User: The target is a Crp/Fnr family transcriptional regulator from Yersinia ruckeri.

Target sequence: MFHEGERLNDCLLLEKGSIDTLRYTPRGNEKIFKQFQRGEFIAIAAAFMDHNRHPMNIRATSNGHALLISVQELRQLCQQHTNLCISILKYVCQQLHETVNQVDLLLSGAAAERLAAYLLTLKETQHSNMLDLPLNRIQLATSLGMRNETLSRLMSEWKKKKYIQYRANWLELLDIPQLRAIACHLMRIF

Starting minibinder: EEYDYGLQRLSGNFYVLYWTSDPEDYPNFSPEEREEAYRFLIRVFGRFLDEEEAEAFERSFRRR

Modelled complex:
Amino acid sequence: MFHEGERLNDCLLLEKGSIDTLRYTPRGNEKIFKQFQRGEFIAIAAAFMDHNRHPMNIRATSNGHALLISVQELRQLCQQHTNLCISILKYVCQQLHETVNQVDLLLSGAAAERLAAYLLTLKETQHSNMLDLPLNRIQLATSLGMRNETLSRLMSEWKKKKYIQYRANWLELLDIPQLRAIACHLMRIF
Amino acid sequence: EEYDYGLQRLSGNFYVLYWTSDPEDYPNFSPEEREEAYRFLIRVFGRFLDEEEAEAFERSFRRR
Repeated sequence: MFHEGERLNDCLLLEKGSIDTLRYTPRGNEKIFKQFQRGEFIAIAAAFMDHNRHPMNIRATSNGHALLISVQELRQLCQQHTNLCISILKYVCQQLHETVNQVDLLLSGAAAERLAAYLLTLKETQHSNMLDLPLNRIQLATSLGMRNETLSRLMSEWKKKKYIQYRANWLELLDIPQLRAIACHLMRIF
Repeated sequence: EEYDYGLQRLSGNFYVLYWTSDPEDYPNFSPEEREEAYRFLIRVFGRFLDEEEAEAFERSFRRR
């Protein structure tokens, strides 16, 4: 669809189908950065940068269509409609925050710290020490950047130490203070 | 996957980029489909505007 370094004249609003943003490694392997859904903007942050180049490849993954929104028109609309400008800024800041959190998770802490931080985050969102796990073991290990065997060992060890108890798709937090201690620097967000 | 890409003008400076792996699936956007595309755009932008602001934005957008 569009290639990295190609001139960027428009951002896209996806109405039908699916789109990936990706880069290729030197060996030709794909690194997918985001998969886009209906109603999402592709290349909207790049539309406000000075270089006017696509920072990544944009690839269709199913039949579809998108609305083209010219960079010039988008910038002009933002000057004319302050609420639109603030809304786009909020959207971009939210994407930045999610990216920073992903980098922080991947760069800091052992696998144990990442698992403890994830479980404590679920506790906060579900308001319970009895957690309904949204991911299976394979998906969870992948999302936390660890091997399945590493996840299995950690969960077994923590069950034996009575930090957690679990069955199939649910998990109970038994020793919250110990889990917080394990996760301490990953959970320290001002 | 190999897709055929096409560009169709909706109105003024607004375009649709479409793609298909099947030549028989080439879109021929009717006036009604073009109107839905505009309403979709306004709905997505308008989720951050009140109804009056969204209507004013839509009128400004169509004039372009």

All structures and binding effects here are predictions from modelled interfaces, not measurements.

What do the binder swaps L41W and F48L do to binding?

Model: Predicted binding is about unchanged, so the starting design remains the incumbent, the best so far. In the binder's first helix, Trp41 keeps leucine's contact with target Leu13 and trades Ile69 for Leu67. Binder Leu48 still meets target Ser87, adding a backbone hydrogen bond to it and a contact with Phe41.

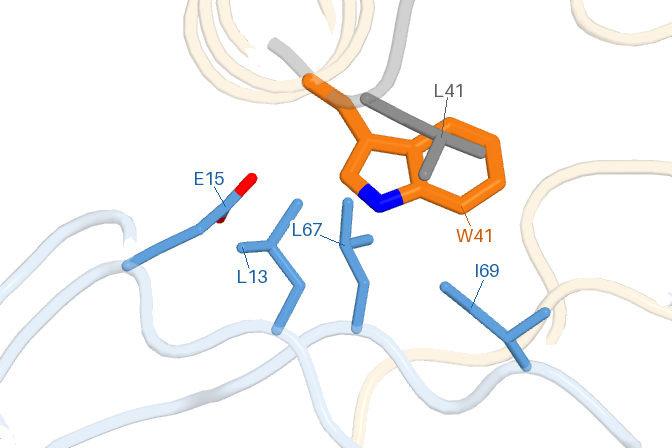
L41W is shown with the old side chain in gray, the new one in orange, and target Leu13, Glu15, Leu67 and Ile69 in blue. Only one of the repeated predictions is pictured each time, with dashes for its possible hydrogen bonds; the text follows the consensus of the predictions, so the two can differ.

User: Claim: the W19F, S60E mutant binds better than the incumbent. Agree or disagree?

Model: Disagree; it is predicted to be about equal, and the incumbent stays. On the binder's second strand, Phe19 retains most of tryptophan's contacts and the backbone pairing with target Gly64, but loses Leu14, Ala66 and the hydrogen bond to Ser62. Binder Glu60 brings a like charge near target Glu73. New contacts from binder Tyr3 and Tyr5 may compensate.

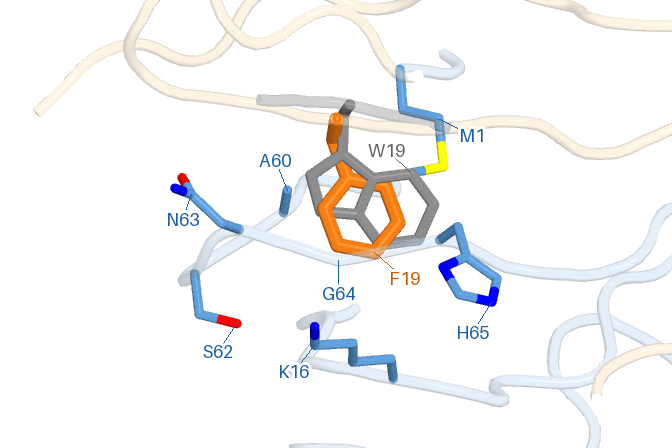
W19F is shown among target Met1, Ala60, Ser62, Gly64 and His65.

User: Are Y3T and Y15L tolerated without loss of affinity?

Model: No, predicted affinity falls sharply, and both are dropped. Binder Tyr3 normally lies against the target's Ala60 to Asn63 stretch and hydrogen-bonds to its backbone, while binder Tyr15 pairs with and rests against target Leu68. The mutant cannot be placed reliably, so its contacts are unknown and neither swap can be singled out.

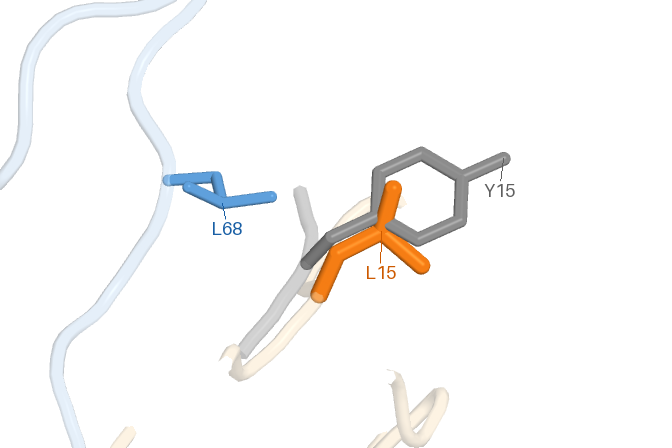
Y15L is shown beside target Leu68.

User: Should the G12P, A37T mutant bind worse than the incumbent?

Model: No, it is expected to bind better and becomes the incumbent. In the binder's first helix, Ala37 only grazes target Glu15 and Leu67, whereas Thr37 sits against Glu15 and hydrogen-bonds to it, a natural role for a hydroxyl beside a carboxylate. Binder position 12 has no lasting contact either way, though proline may stiffen its loop. Binder Ser60 also gains a hydrogen bond to target His81. Either swap could be responsible.

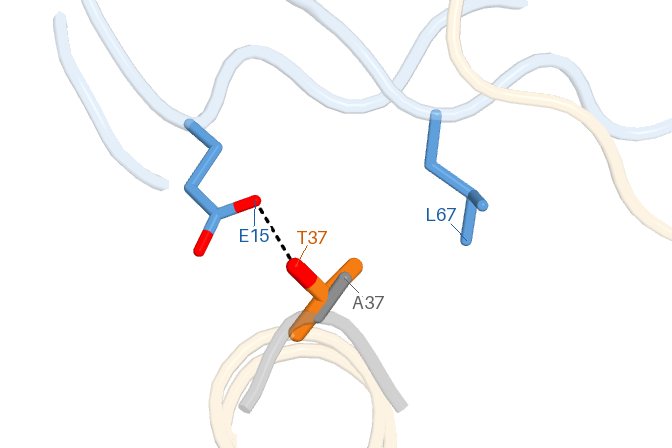
A37T is shown with target Glu15 and Leu67.

User: Summarise the binding consequence of E2P with F48M.

Model: Computed binding is essentially unaltered, so neither is carried forward. Binder position 2 makes no stable contact before or after. Binder Met48 keeps phenylalanine's contact with target Ser87, adds a backbone hydrogen bond there and exchanges Lys90 for Leu84, with no net benefit.

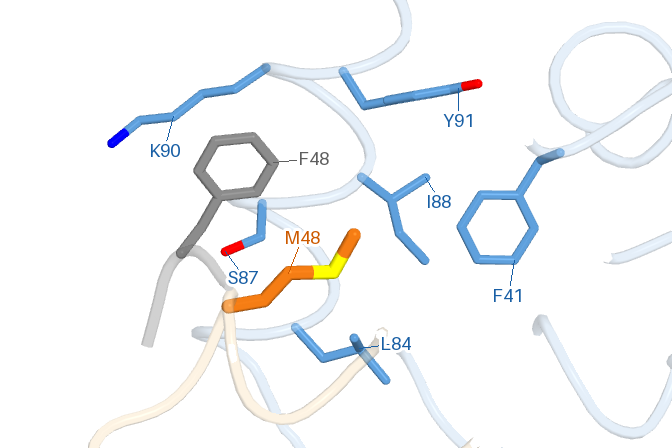
F48M is shown near target Phe41, Leu84, Ser87 and Lys90.

User: Claim: N13G with Y38L makes a better binder. Do you agree?

Model: Agreed, it is predicted to bind better, and it is the new incumbent. In the binder's loop, Asn13 leans on target Glu73; Gly13 instead makes a backbone hydrogen bond with target Ser70. Glycine's flexibility plausibly lets the strand pairing extend. Binder position 38 has no steady contact as either residue, but an indirect contribution cannot be excluded.

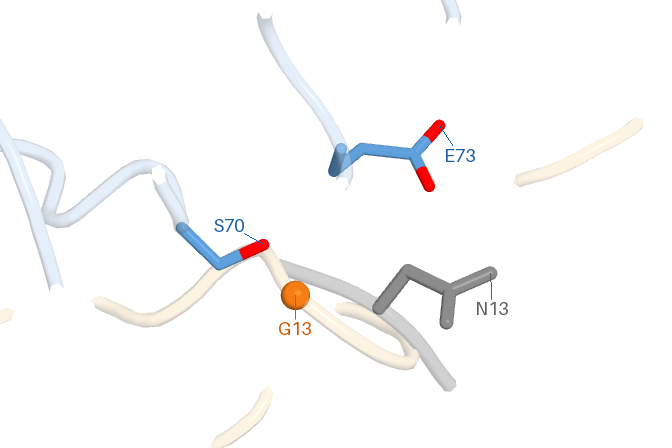
N13G is shown with target Ser70 and Glu73.

User: Can the binder take F48M, L49M and D50S without losing affinity?

Model: Yes, and modelled affinity even improves, so all three join the incumbent. At the end of the binder's first helix, Met48 keeps target Leu84 and Ser87, adds backbone hydrogen bonds to them and reaches Phe41. Binder Met49 adds target Leu84 to leucine's His81 contact, and binder Ser50 brushes target Asn83. Flexible nonpolar chains may fit well around Leu84, but F48M brings no gain in its earlier pairing, so the other swaps or the combination may matter.

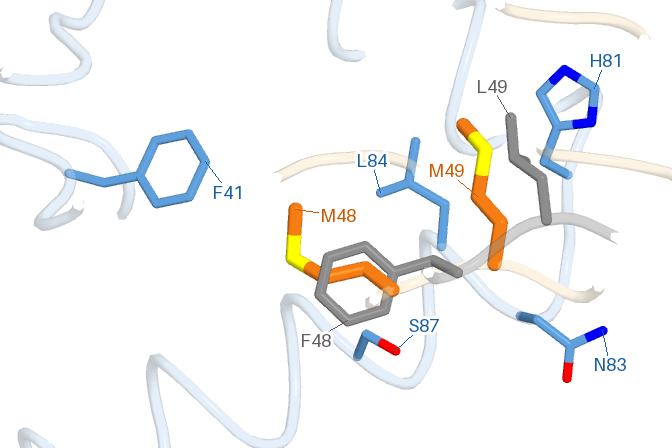
F48M and L49M are shown with target Phe41, His81, Asn83, Leu84 and Ser87.

User: Would you expect L17P with E53D to bind worse than the incumbent?

Model: Yes, far worse in the prediction, so the incumbent holds. Binder Pro17 keeps leucine's backbone link to target Ala66 and its contact with Leu68, but loses Met1. Proline lacks an amide hydrogen and generally suits strands poorly, which may explain the drop. In the binder's second helix, the shorter Asp53 also gives up target Thr82 and Asn83, hydrogen-bonding to His81 instead.

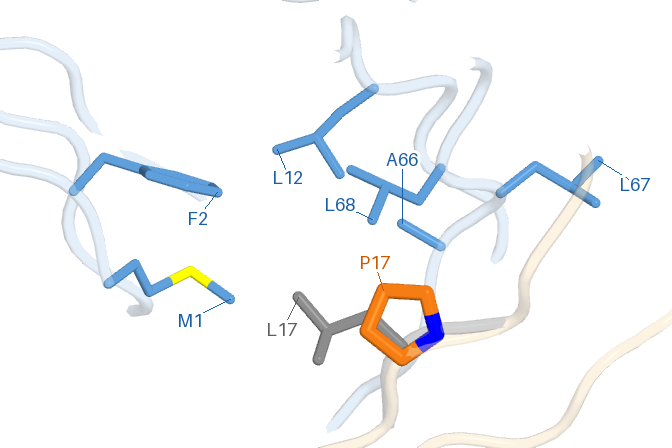
L17P is shown with target Met1, Phe2, Ala66 and Leu68.

User: How do F14K and R64Y affect binding?

Model: Predicted binding is greatly reduced, and the mutant is set aside. On the binder's second strand, Phe14 covers target Ile69, Glu73 and Leu77. Lys14 offers only a salt bridge to that glutamate, and binder Gly13 loses its bond to target Ser70. A charge pair seems a poor substitute for covering this largely nonpolar patch. Binder position 64 remains without a stable contact.

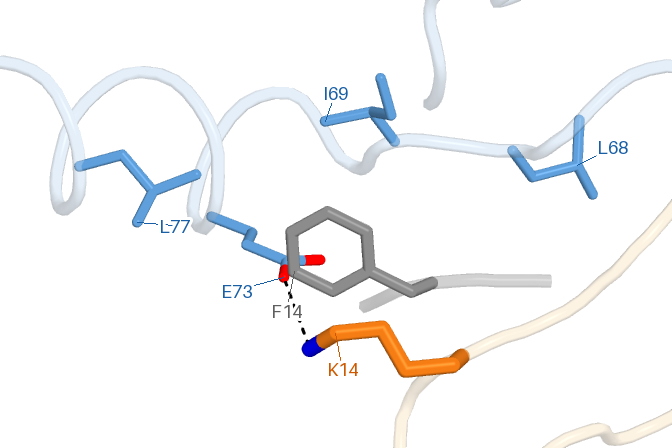
F14K is shown with target Ile69, Glu73 and Leu77.

User: Claim: the T20Y, F40R, E53K mutant beats the incumbent. Agree or disagree?

Model: Disagree; its computed binding is worse, so it is not kept. Binder Phe40 spreads across target Leu13, Leu14, Glu15, Arg38, Gly39 and Leu67, whereas Arg40 only forms a salt bridge with Glu15. Binder Tyr20 replaces threonine's hydrogen bond to target Asn63 with packing, and binder Lys53 scarcely reaches target Asn83. Losing the ring at 40 is a plausible cause, though not an isolated one.

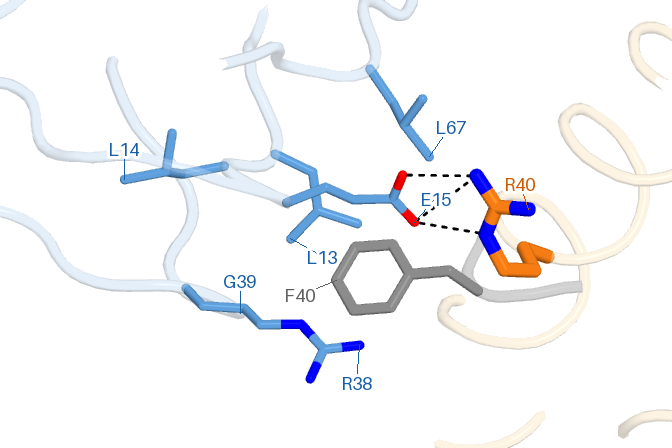
F40R is shown with target Leu13, Glu15, Arg38 and Leu67.

User: Is affinity preserved with L17F and T37E?

Model: No, affinity is predicted to fall, and the incumbent stands. Binder Phe17 gains target Phe2 and Leu12 but leaves Leu68. Binder Glu37 hydrogen-bonds to target His65, yet replaces threonine's bond to target Glu15 with a nearby negative charge. That repulsion probably contributes.

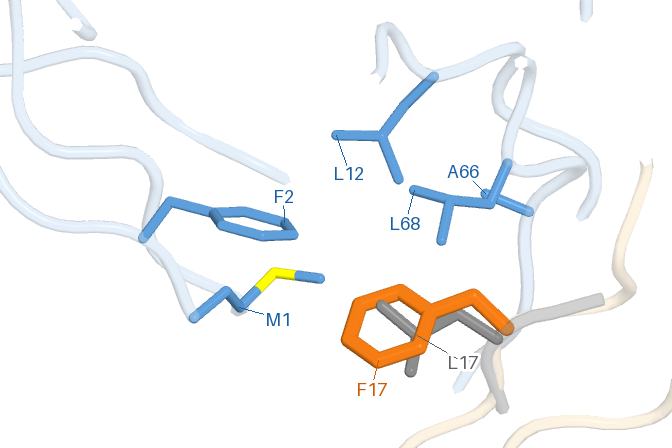
L17F is shown with target Met1, Phe2, Leu12 and Leu68.

User: Should W19F with F40Y bind worse than the incumbent?

Model: Yes, it is expected to bind worse, and neither swap stays. Binder Phe19 again loses target Leu14, Ala66 and the Ser62 hydrogen bond. Binder Tyr40 bonds to the backbone of target Gly39 but also lets go of Leu14. W19F is tolerated alongside S60E, so suspicion falls on the added hydroxyl or the combined retreat from Leu14, although the background differs.

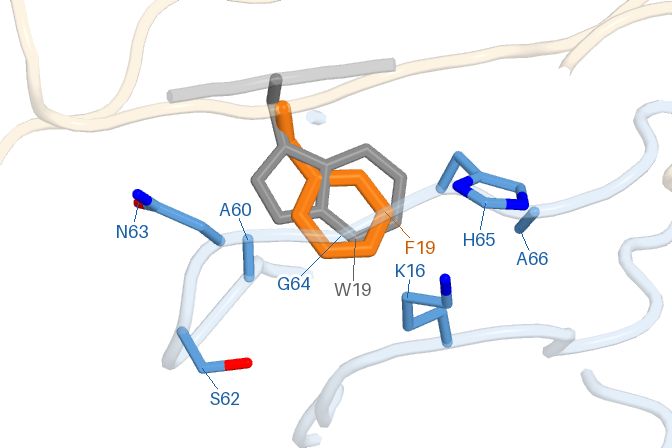
W19F is shown with target Ala60, Ser62, Gly64 and Ala66.

User: Sum up the effect of M48H and E53T.

Model: Modelled binding is reduced, leaving the incumbent in place. Binder His48 still touches target Leu84 and Ser87, but lacks methionine's Phe41 contact and the backbone bond to Leu84. Binder Met49 loses Leu84 too, and Thr53 retains only target His81. A rigid, polar ring may fit this greasy spot less well.

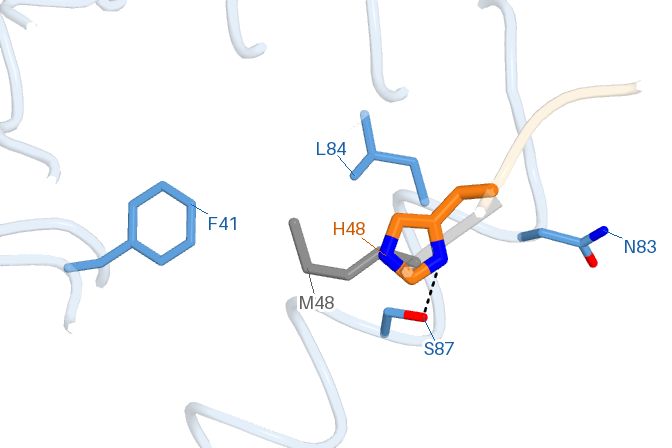
M48H is shown with target Phe41, Asn83, Leu84 and Ser87.

User: Claim: G13I, Y15F and T37I together improve binding. Agree or disagree?

Model: Disagree; predicted binding is far worse, and all three are discarded. In the incumbent, Gly13 and Tyr15 pair with the backbone of target Ser70 and Leu68, and binder Thr37 bonds to target Glu15. No dependable arrangement emerges for the mutant, so contacts cannot explain the result. Isoleucine may restrict the loop at 13, and it lacks the hydroxyl at 37.

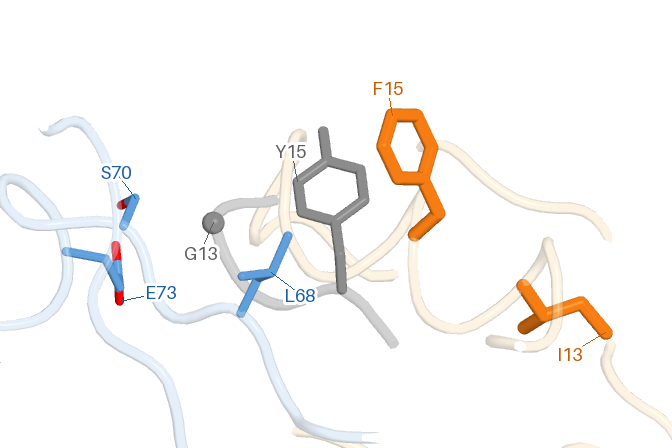
Y15F and G13I, laid onto the incumbent's pose, are shown with target Leu68, Ser70 and Glu73.

User: Are F14R and F40L tolerated?

Model: No, much of the predicted affinity is lost, so the incumbent remains. Like lysine, binder Arg14 forms a salt bridge with target Glu73 while abandoning Ile69 and Leu77, and the backbone bond to Ser70 again disappears. Binder Leu40 misses target Leu14 and Leu67. The recurring pattern suggests that position 14 needs nonpolar bulk.

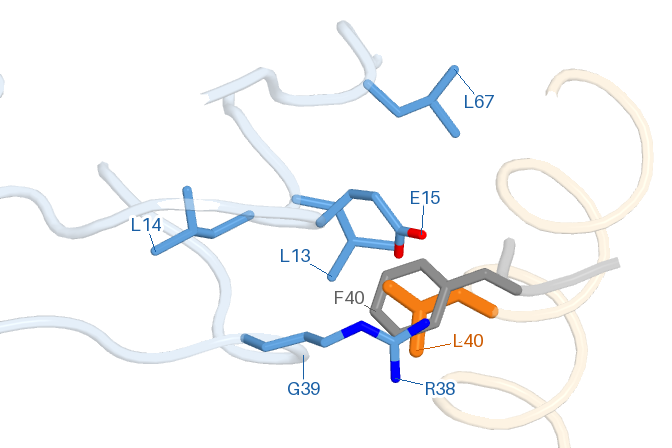
F40L is shown with target Leu13, Leu14, Arg38 and Leu67.

User: Is the E53A, R64E mutant likely to bind worse than the incumbent?

Model: No, it is computed to bind about the same, and the incumbent is kept. Binder Ala53 still touches target His81 but loses glutamate's hydrogen bonds to Thr82 and Asn83, while binder position 64 has no steady partner either way. Those bonds appear dispensable, hinting that the earlier losses involving position 53 owe more to the accompanying swaps.

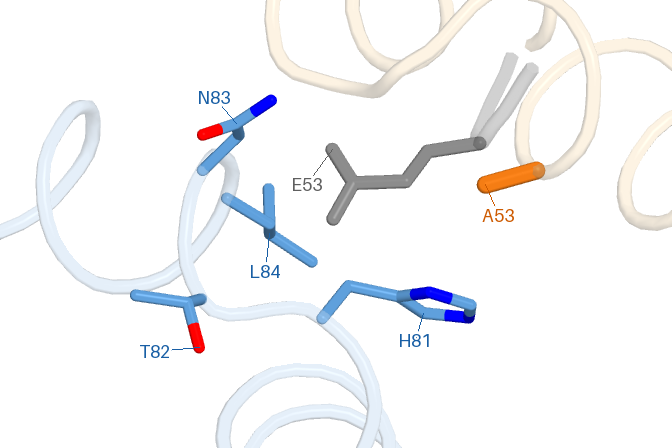
E53A is shown with target His81, Thr82 and Asn83.

User: What is the consequence of W19N, T20L and T37E?

Model: Predicted binding is much weaker, and the mutant is dropped. Binder Asn19 preserves the hydrogen bonds to target Ser62 and Gly64 but none of tryptophan's packing, suggesting that the ring's surface matters. Binder Leu20 touches target Asn63 without threonine's hydrogen bond, and binder Glu37 again faces the like charge of target Glu15, so the cost may be shared.

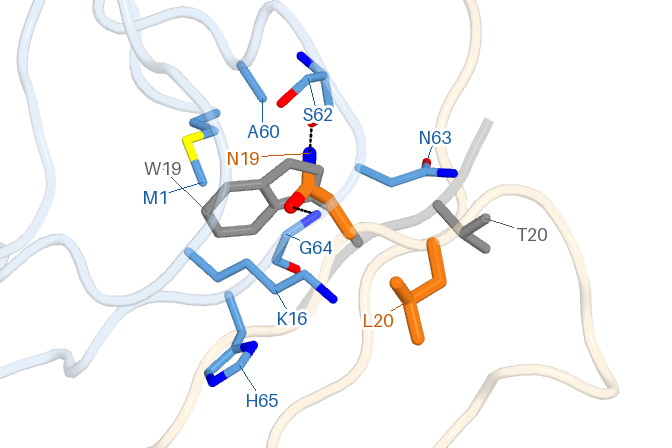
W19N and T20L are shown with target Met1, Ser62, Asn63, Gly64 and His65.

User: Which design comes out best overall?

Model: The incumbent carrying G12P, N13G, A37T, Y38L, F48M, L49M and D50S. It is predicted to bind far better than the start, and its interface is modelled with confidence.

Its sequence: EEYDYGLQRLSPGFYVLYWTSDPEDYPNFSPEEREETLRFLIRVFGRMMSEEEAEAFERSFRRR

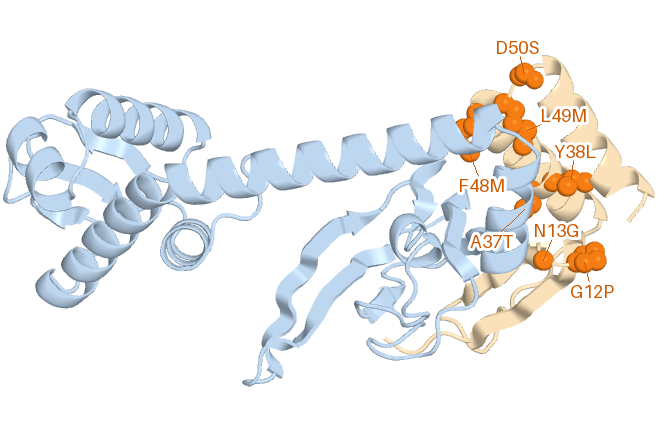
The whole complex is shown with the target in pale blue, the binder in pale orange and the side chains that differ from the start as orange spheres.

User: What does this target want from a binder?

Model: The predictions favor a binder strand that pairs with the target's backbone from Gly64 to Ser70, through binder positions 19, 17, 15 and a flexible Gly13. Along it, they favor an aromatic ring at 19, with tryptophan the safest, leucine at 17, and Phe14 over target Ile69 and Leu77. Binder Tyr3 and Tyr15 are best retained, since replacing them together is costly.

From the binder's first helix and the following loop, they favor a small hydrogen-bond donor at 37 for target Glu15, phenylalanine at 40 over target Leu13 and Leu14, and nonpolar side chains around target Phe41 and Leu84, supplied by binder Val44, Phe45, Met48 and Met49. The hydrogen bonds of binder Glu53 seem optional.

Because every mutant combines swaps, these preferences are inferences. On the binder, the predictions argue against proline at 17, a bulky residue at 13, an acid at 37, histidine at 48 and, most consistently, trading the rings at 14, 19 or 40 for charged or small polar side chains, even when a salt bridge results.